Student: The target is a DUF3830 family protein from Actinomycetes, possibly just one domain of it, and the binder is an 87-residue minibinder.

Target sequence: MSEADGWWFQRTWNDFRRGTARARLSWDGGSAGVLLYDEGVPRTAAAVRAALPLRTQVVNTAWSGEMLMATETFGLAAGAAENAVRLVRPGDLTWDGKYGEICVVYGDAECRLPSGPNTVTVFGQVTDNLEGLAAFGRRRRFHGAGALRLAAEEGA

Starting binder: GVEEYIDDFFEREGAADVVEDFLLIIKVFVKHHGLSEDASAEEIVSHMGPDEEEHMQEVARGQGLDISADDLVSLIASVARHAKARQ

This is the structural model for those sequences.
């Protein structure tokens, strides 16, 4: 996680830094650890945790760059947006309540709608195997949708 | 022509998963552009930017379907027809 790890994104987020809850993001042929945030996004964090495990198909979001978007619209009870940001990091997991959308960032991306800039709540971060996630994400450019599962880690 | 080539591709055995993959991509696109779920292939393509057009072509090529940007209307129309036939 060295290149994008924390240089300015972390400094621009208010209290939105860490949590202790762990999850696992998995796909056909791989998985990655996830730290679910709780500081700065308490309602979003609680809504996400209550909805685990999540299983969904994802597609690449051509207009946002290296970002996967769940094709399902989710009804998480997260309330008003918490610490909404436009700038995301590789490995961020995001919630956009305006559209009921969960996204996973696997590389260089900026939150956008086709009509222009967008903001999202970052509720977690991939902690390992970003290369494997990115390989899965890049395959979506050539093969379309793929399945992702997000589940609480054992003992969480 | 191109329409027949694309239809023949989606009529082969095992094409159901490929049709579904395209349909999921189209669904996300329609949602984010504020289009009706009943939008025509022509209307959908008219809202595509270069990145979206390239993505559709990349997925098609990865599936073995060799098409150009000029063929996207035919592609989307064929996906819609074959998705409905499988309902």
């Amino acid at each position: 996680m060295s290149e994008a790890d924390g240089w300015w994104f972390q400094r621009t987020w208010n209290d939105f830094r860490r949590g202790t809850a762990r999850a696992r993001l998995s796909w056909d042929g791989g998985s990655a650890g996830v730290l679910l945030y709780d500081e700065g996004v308490p309602r979003t964090a609680a809504a996400v945790r209550a909805a685990l495990p999540l299983r969904t198909q994802v597609v690449n979001t051509a207009w946002s760059g290296e970002m996967l978007m769940a094709t399902e619209t989710f009804g998480l009870a997260a309330g008003a947006a918490e610490n909404a940001v436009r700038l995301v990091r590789p490995g961020d997991l995001t919630w956009d309540g305006k559209y009921g959308e969960i996204c996973v960032v696997y590389g260089d991306a900026e939150c956008r709608l086709p009509s222009g800039p967008n903001t999202v709540t970052v509720f977690g971060q991939v902690t390992d195997n970003l290369e494997g996630l990115a390989a899965f994400g890049r395959r979506r450019r050539f093969h379309g949708a793929g399945a992702l599962r997000l589940a609480a880690e054992e003992g969480a | 022509g191109v329409e027949e080539y694309i239809d023949d591709f989606f009529e082969r055995e095992g094409a159901a998963d490929v049709v579904e993959d395209f349909l999921l991509i189209i669904k996300v696109f329609v949602k984010h552009h504020g289009l009706s779920e009943d939008a025509s292939a022509e209307e959908i393509v008219s809202h595509m930017g270069p990145d979206e057009e390239e993505h559709m072509q990349e997925v098609a090529r990865g599936q073995g379907l060799d098409i150009s940007a000029d063929d996207l209307v035919s592609l989307i129309a064929s996906v819609a027809r074959h998705a409905k036939a499988r309902q």

What is the site like?

Tutor: It spans target strands carrying Val59 and Glu101, loops carrying Trp63, Tyr99 and Ala145, and a helical stretch from Arg140 to His143. The binder meets it with its second and fourth helices. All structures and binding effects here are computed estimates that only experiments could confirm.

Student: The binder's Leu24, in the second helix, rests on the target's Gln57, Thr71 and Ala145. Is predicted binding better with methionine in place of Leu24?

Tutor: No, it's worse, and the starting binder remains the working design. No reliable bound arrangement emerges, so I can only suggest that flexible methionine fits less well than branched leucine.

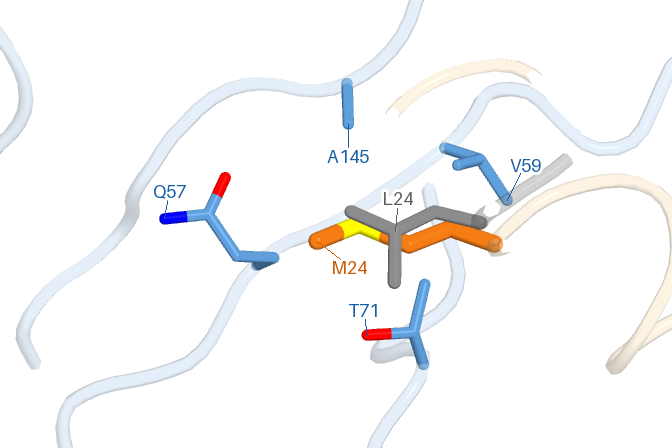
Methionine in place of Leu24 near the target's Gln57, Thr71 and Ala145, with the old side chain gray, the new one orange and target residues blue. Throughout, dashed lines are the polar contacts of just the one model drawn; the text follows the consensus of the predictions, so the two can differ.

Student: In the fourth helix, the binder's Val59 touches the target's His143 and Gly144. Does leucine in place of Val59 reduce predicted affinity?

Tutor: No, it raises it, and leucine joins the working design. It keeps only the His143 contact, but the binder's Asp21 gains a hydrogen bond to the target's Ala145 backbone, and its Phe29 reaches the target's Trp63. Some packing by the binder's Leu24 and Val28 is lost, so the longer side chain may reseat the helices.

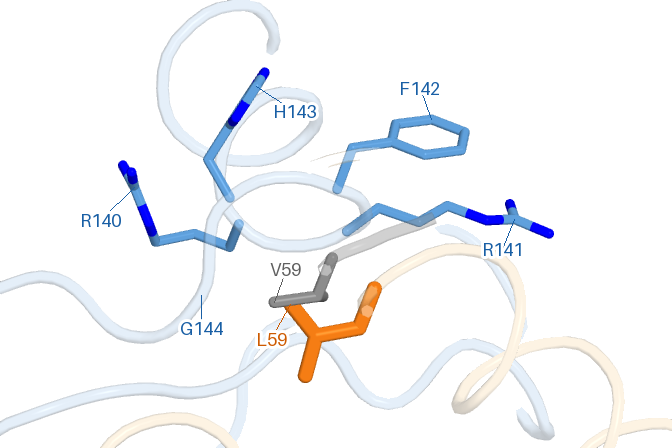
Leucine in place of Val59, with the target's Arg140 through Gly144.

Student: The binder's Ile25, in the second helix, lies against the target's Val59 and Trp63. Does glutamate in place of Ile25 weaken the modelled hold?

Tutor: Yes, the predicted hold is reduced, so isoleucine stays. The binder finds no dependable placement. A charge beside nonpolar groups can be costly, but there are no contacts to confirm that explanation.

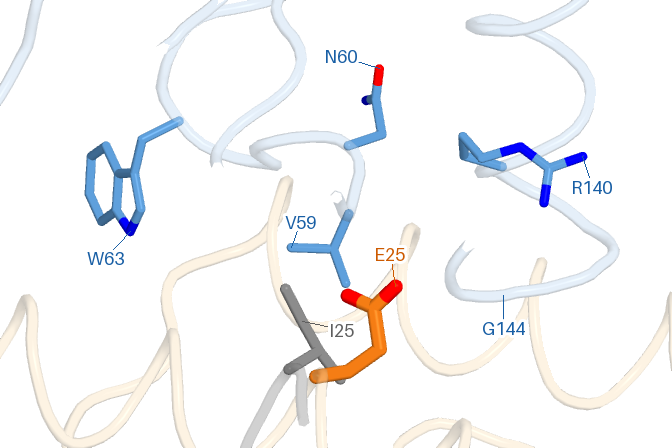
Glutamate in place of Ile25, near the target's Val59 and Trp63.

Student: The binder's His55, in the fourth helix, hydrogen-bonds to the target's Asn60 backbone and touches Asn60, Ala62 and Arg141. Would glutamine in place of His55 be a gain or a loss?

Tutor: Neither, by prediction, so histidine stays. Glutamine bonds to the Asn60 and Ala62 backbones but packs only against Ala62. Bonding and packing may roughly trade off in this setting.

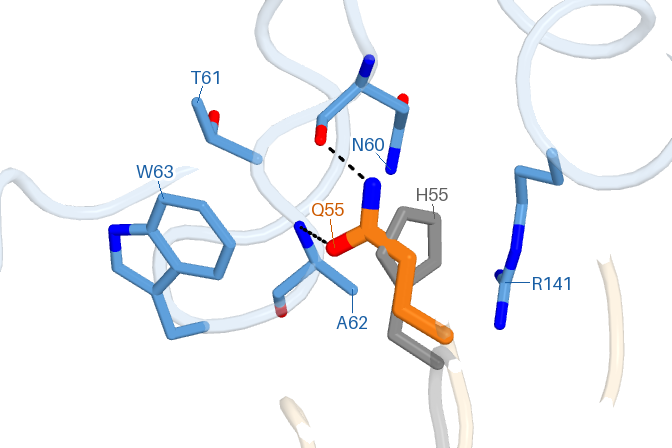
Glutamine in place of His55, with the target's Asn60, Ala62 and Arg141.

Student: The binder's Asp21, in the second helix, touches the target's Gly144 and bonds to the Ala145 backbone. Is binding better with serine in place of Asp21?

Tutor: Better, yes, in the prediction, and serine is carried forward. It keeps both contacts, while the binder's Gln63 gains a bond to the target's Phe142 backbone. A small hydroxyl probably serves here without the cost of partly burying a charge.

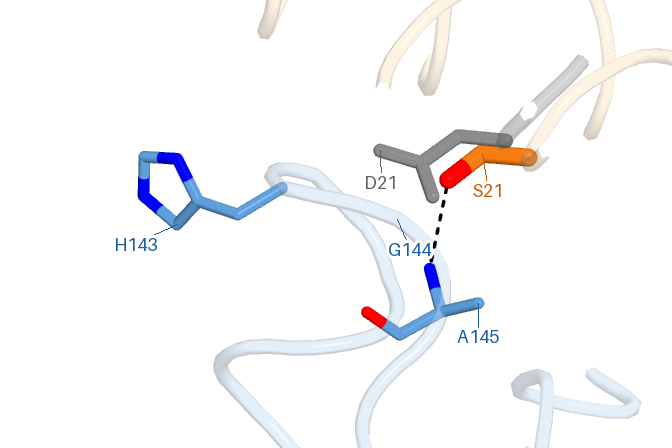
Serine in place of Asp21, beside the target's Gly144 and Ala145.

Student: That Gln63, in the fourth helix, bonds to the target's Phe142 and His143 backbones. Does asparagine in place of Gln63 reduce computed affinity?

Tutor: No, it raises it, and asparagine enters the working design. It gives up the Phe142 bond but both bonds to and packs against His143, and the backbone of the binder's Gly62 now bonds to His143 too. The shorter amide seems to let the helix settle closer.

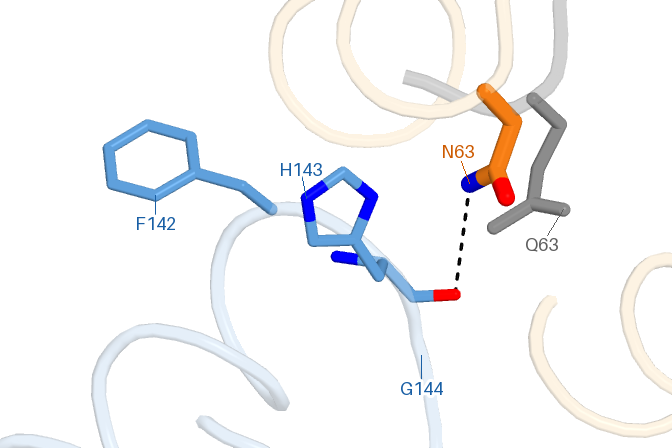
Asparagine in place of Gln63, with the target's Phe142 and His143.

Student: The next step combines arginine in place of Glu4, glutamate in place of Asp8 and glutamate in place of Ile25. The first two positions, in the binder's first helix, make no lasting target contact, while Ile25 touches the target's Val59. Is the hold reduced?

Tutor: No, the predicted hold becomes firmer, and all three are kept. Glu25 still touches Val59, and the first-helix positions still have no steady partner. The binder's Lys27 gains a bond to the target's Thr71 backbone and its Leu24 and Val28 regain packing, while its His32 and Asp51 lose some. No single replacement can take credit. Glu25 alone scored against an earlier design and fared worse, so its surroundings appear to matter.

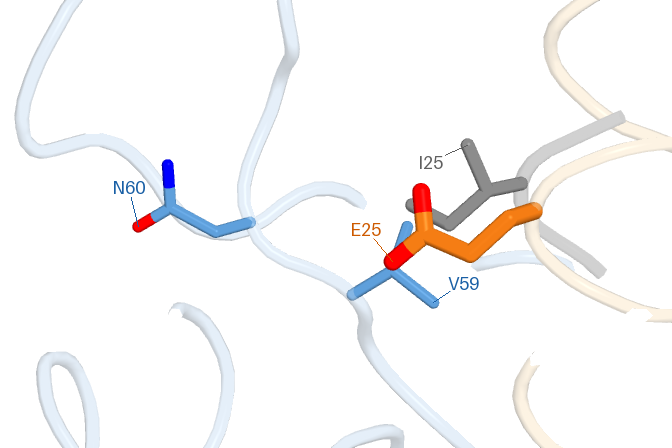
Glutamate in place of Ile25, with the target's Val59 and Asn60.

Student: The binder's His32, in the second helix, sits against the target's Trp63, Met69, Tyr99 and Pro114 and bonds to Glu101. Would asparagine in place of His32 be a gain or a loss?

Tutor: A large predicted loss, so histidine stays. Asparagine keeps the Glu101 bond but no longer reaches Met69 or Tyr99. The bond alone apparently cannot make up for the ring's packing.

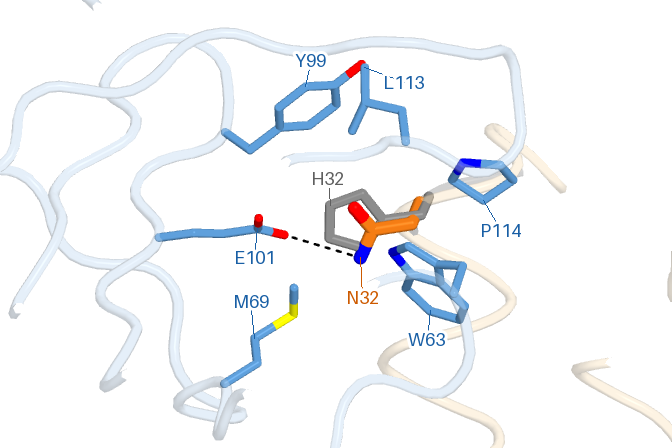
Asparagine in place of His32, among the target's Trp63, Met69, Tyr99, Glu101 and Pro114.

Student: The binder's Ser21 touches the target's Gly144 and bonds to the Ala145 backbone. Is binding better with glutamate in place of Ser21?

Tutor: No, it's predicted to be far worse, with no trustworthy bound position, and serine stays. Since serine also outdoes aspartate, this spot probably prefers something small and neutral.

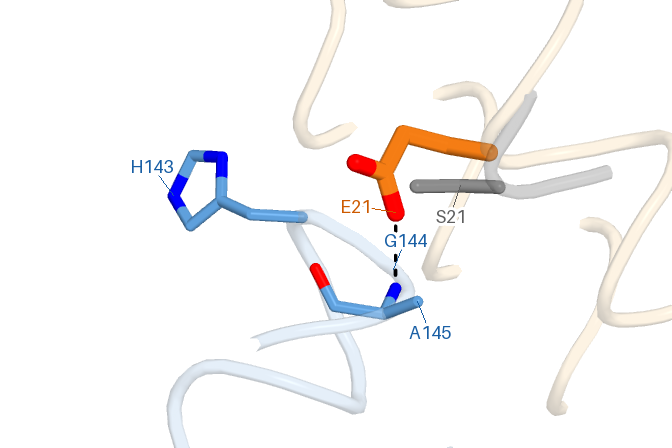
Glutamate in place of Ser21, near the target's Gly144 and Ala145.

Student: Does isoleucine in place of His32, the binder's ring that packs beside the target's Trp63 and bonds to Glu101, reduce predicted affinity?

Tutor: Yes, sharply, so it is dropped. Isoleucine touches Trp63, Met69 and Pro114 but loses Tyr99 and cannot bond to Glu101. Taken with asparagine, this suggests the position needs both a broad surface and a polar group.

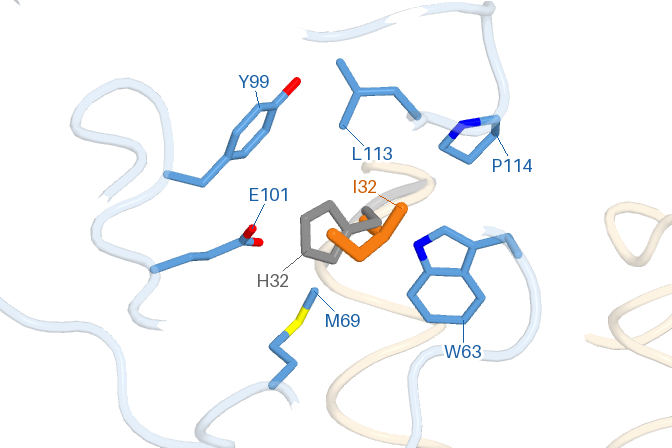
Isoleucine in place of His32, among the target's Trp63, Met69, Tyr99, Glu101 and Pro114.

Student: The binder's Leu24 now rests on the target's Gln57 and Thr71. Does serine in place of Leu24 loosen the hold?

Tutor: Yes, the modelled hold is reduced, and leucine remains. Serine only grazes the target's Val59, Thr71 and Ala145, and the binder's Lys27 loses its bond. With methionine also worse, leucine's shape seems to count along with its bulk.

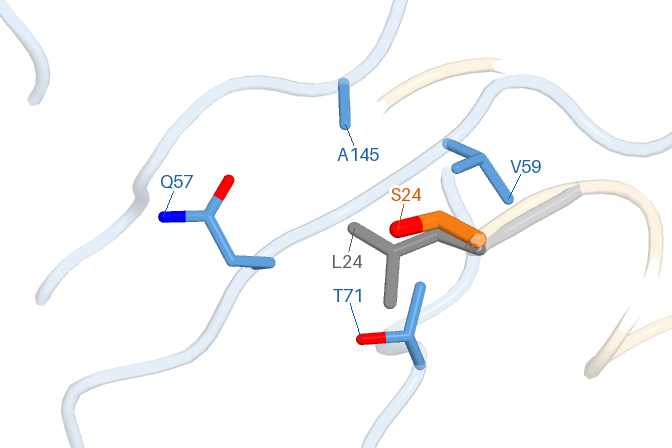
Serine in place of Leu24, with the target's Gln57, Val59, Thr71 and Ala145.

Student: The binder's Lys31, in the second helix, forms a salt bridge with the target's Glu101, bonds to Thr73 and the Tyr99 backbone, and lies along Tyr99. Would histidine in place of Lys31 be a gain or a loss?

Tutor: A large computed loss, so lysine stays. Histidine keeps both Tyr99 contacts but merely touches Thr73, and the salt bridge disappears. Being shorter and mostly neutral, it probably cannot stand in for lysine's charged tip.

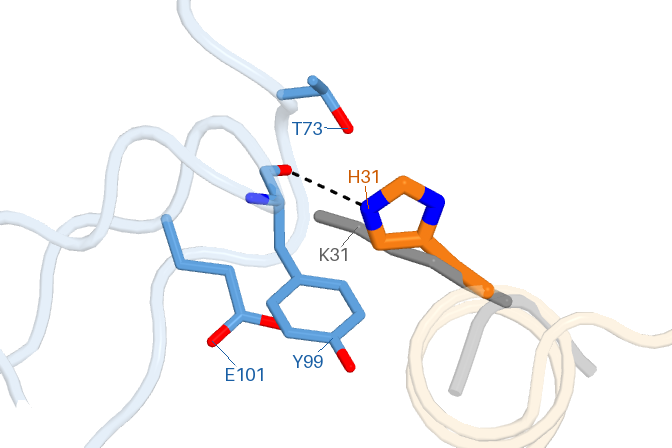
Histidine in place of Lys31, with the target's Thr73, Tyr99 and Glu101.

Student: The binder's Asn63 packs against the target's His143 and bonds to its backbone. Is binding better with arginine in place of Asn63?

Tutor: No, far worse by prediction, and asparagine stays. Arginine keeps both contacts, but the binder's Gly62 and Lys27 lose their hydrogen bonds, and its Ser21 leaves the target's Gly144. As with glutamine, extra length may hold the helix away.

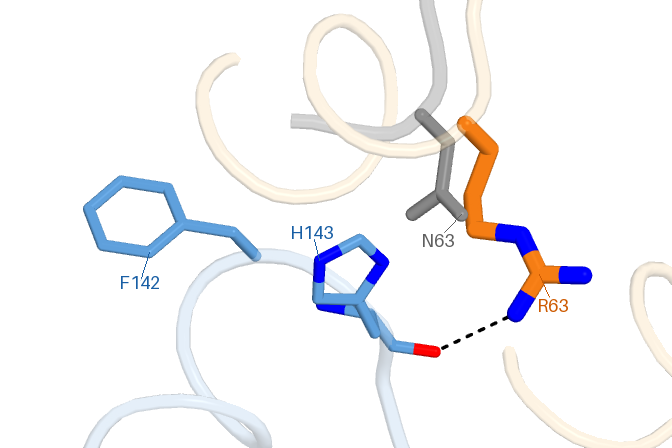
Arginine in place of Asn63, with the target's Phe142 and His143.

Student: In the present working design, His55 bonds to the target's Asn60 backbone and touches Asn60 and Ala62. Does glutamine in place of His55 reduce predicted affinity now?

Tutor: Yes, greatly, so histidine remains. Glutamine again bonds to both backbones and loses the Asn60 packing, and this time the binder's His32 loses the target's Trp63. The local contacts don't explain why a once neutral replacement now costs so much.

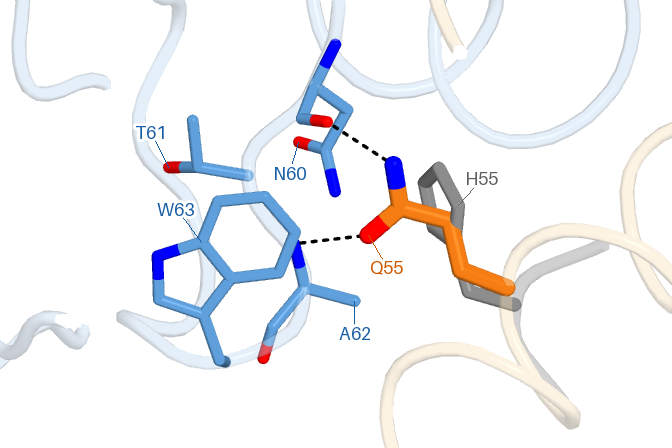
Glutamine in place of His55, with the target's Asn60 through Trp63.

Student: Does tyrosine in place of Lys31, the binder's link to the target's Thr73, Tyr99 and Glu101, weaken the hold?

Tutor: Yes, the predicted hold is much reduced, and lysine stays. Like histidine, tyrosine touches Thr73 and Tyr99 and keeps the backbone bond, yet lacks the salt bridge and the Thr73 bond. Aromatic packing seems a poor exchange for those.

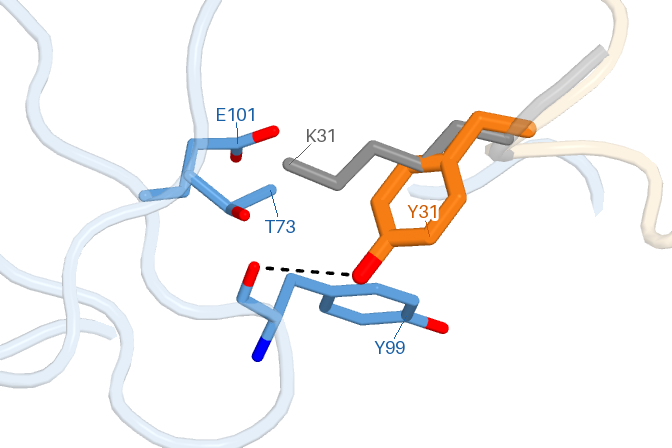
Tyrosine in place of Lys31, with the target's Thr73, Tyr99 and Glu101.

Student: Would asparagine in place of His55, the binder's ring against the target's Asn60 and Ala62, be a gain or a loss?

Tutor: A large predicted loss, so it isn't kept. Only the Ala62 contact survives. Asparagine is probably too short to bond to the Asn60 backbone, and neither amide reproduces the ring's packing.

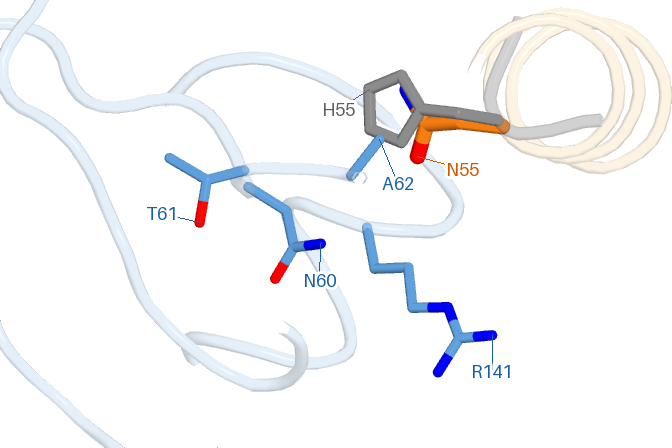
Asparagine in place of His55, with the target's Asn60 and Ala62.

Student: Is binding better with glycine in place of Lys31, which ties the binder to the target's Thr73, Tyr99 and Glu101?

Tutor: No, it's computed to be far worse, and lysine remains. Glycine makes no lasting target contact and may also loosen the helix. Every replacement here loses the salt bridge and the Thr73 bond, which points to their importance.

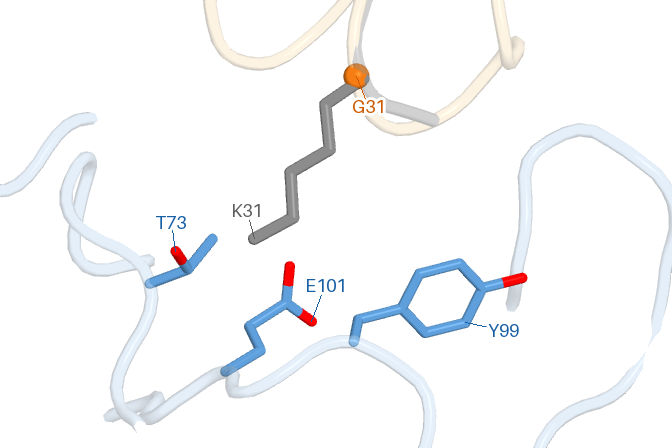
Glycine in place of Lys31, with the target's Thr73, Tyr99 and Glu101.

Student: Which design is best overall?

Tutor: The one carrying Arg4, Glu8, Ser21, Glu25, Leu59 and Asn63. It is predicted to bind far better than the start, with a confidently modelled interface.

Final binder: GVERYIDEFFEREGAADVVESFLLEIKVFVKHHGLSEDASAEEIVSHMGPDEEEHMQELARGNGLDISADDLVSLIASVARHAKARQ

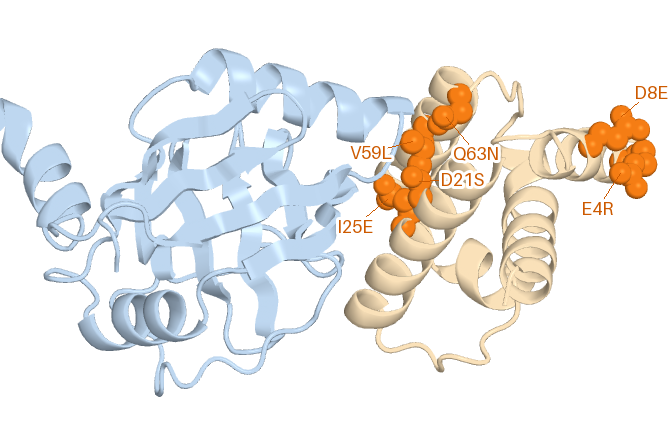
The whole final complex, with the target pale blue, the binder pale orange and side chains that differ from the start as orange spheres.

Student: What does this target want from a binder?

Tutor: On the binder's second helix, the predictions favor a long, positive lysine at 31 and a histidine at 32 that both packs and bonds, each engaging the target's Glu101. They favor branched leucine at 24 and small, neutral serine at 21. On the fourth helix, they favor histidine at 55 against the target's Asn60, with leucine at 59 and a short amide at 63 beside the target's His143.

They argue against acidic residues at 21, methionine or serine at 24, rings or glycine at 31, side chains at 32 that only pack or mainly bond, amides at 55 and long side chains at 63. Glutamate at 25 is supported only in combination, so it needs judging in the design that carries it.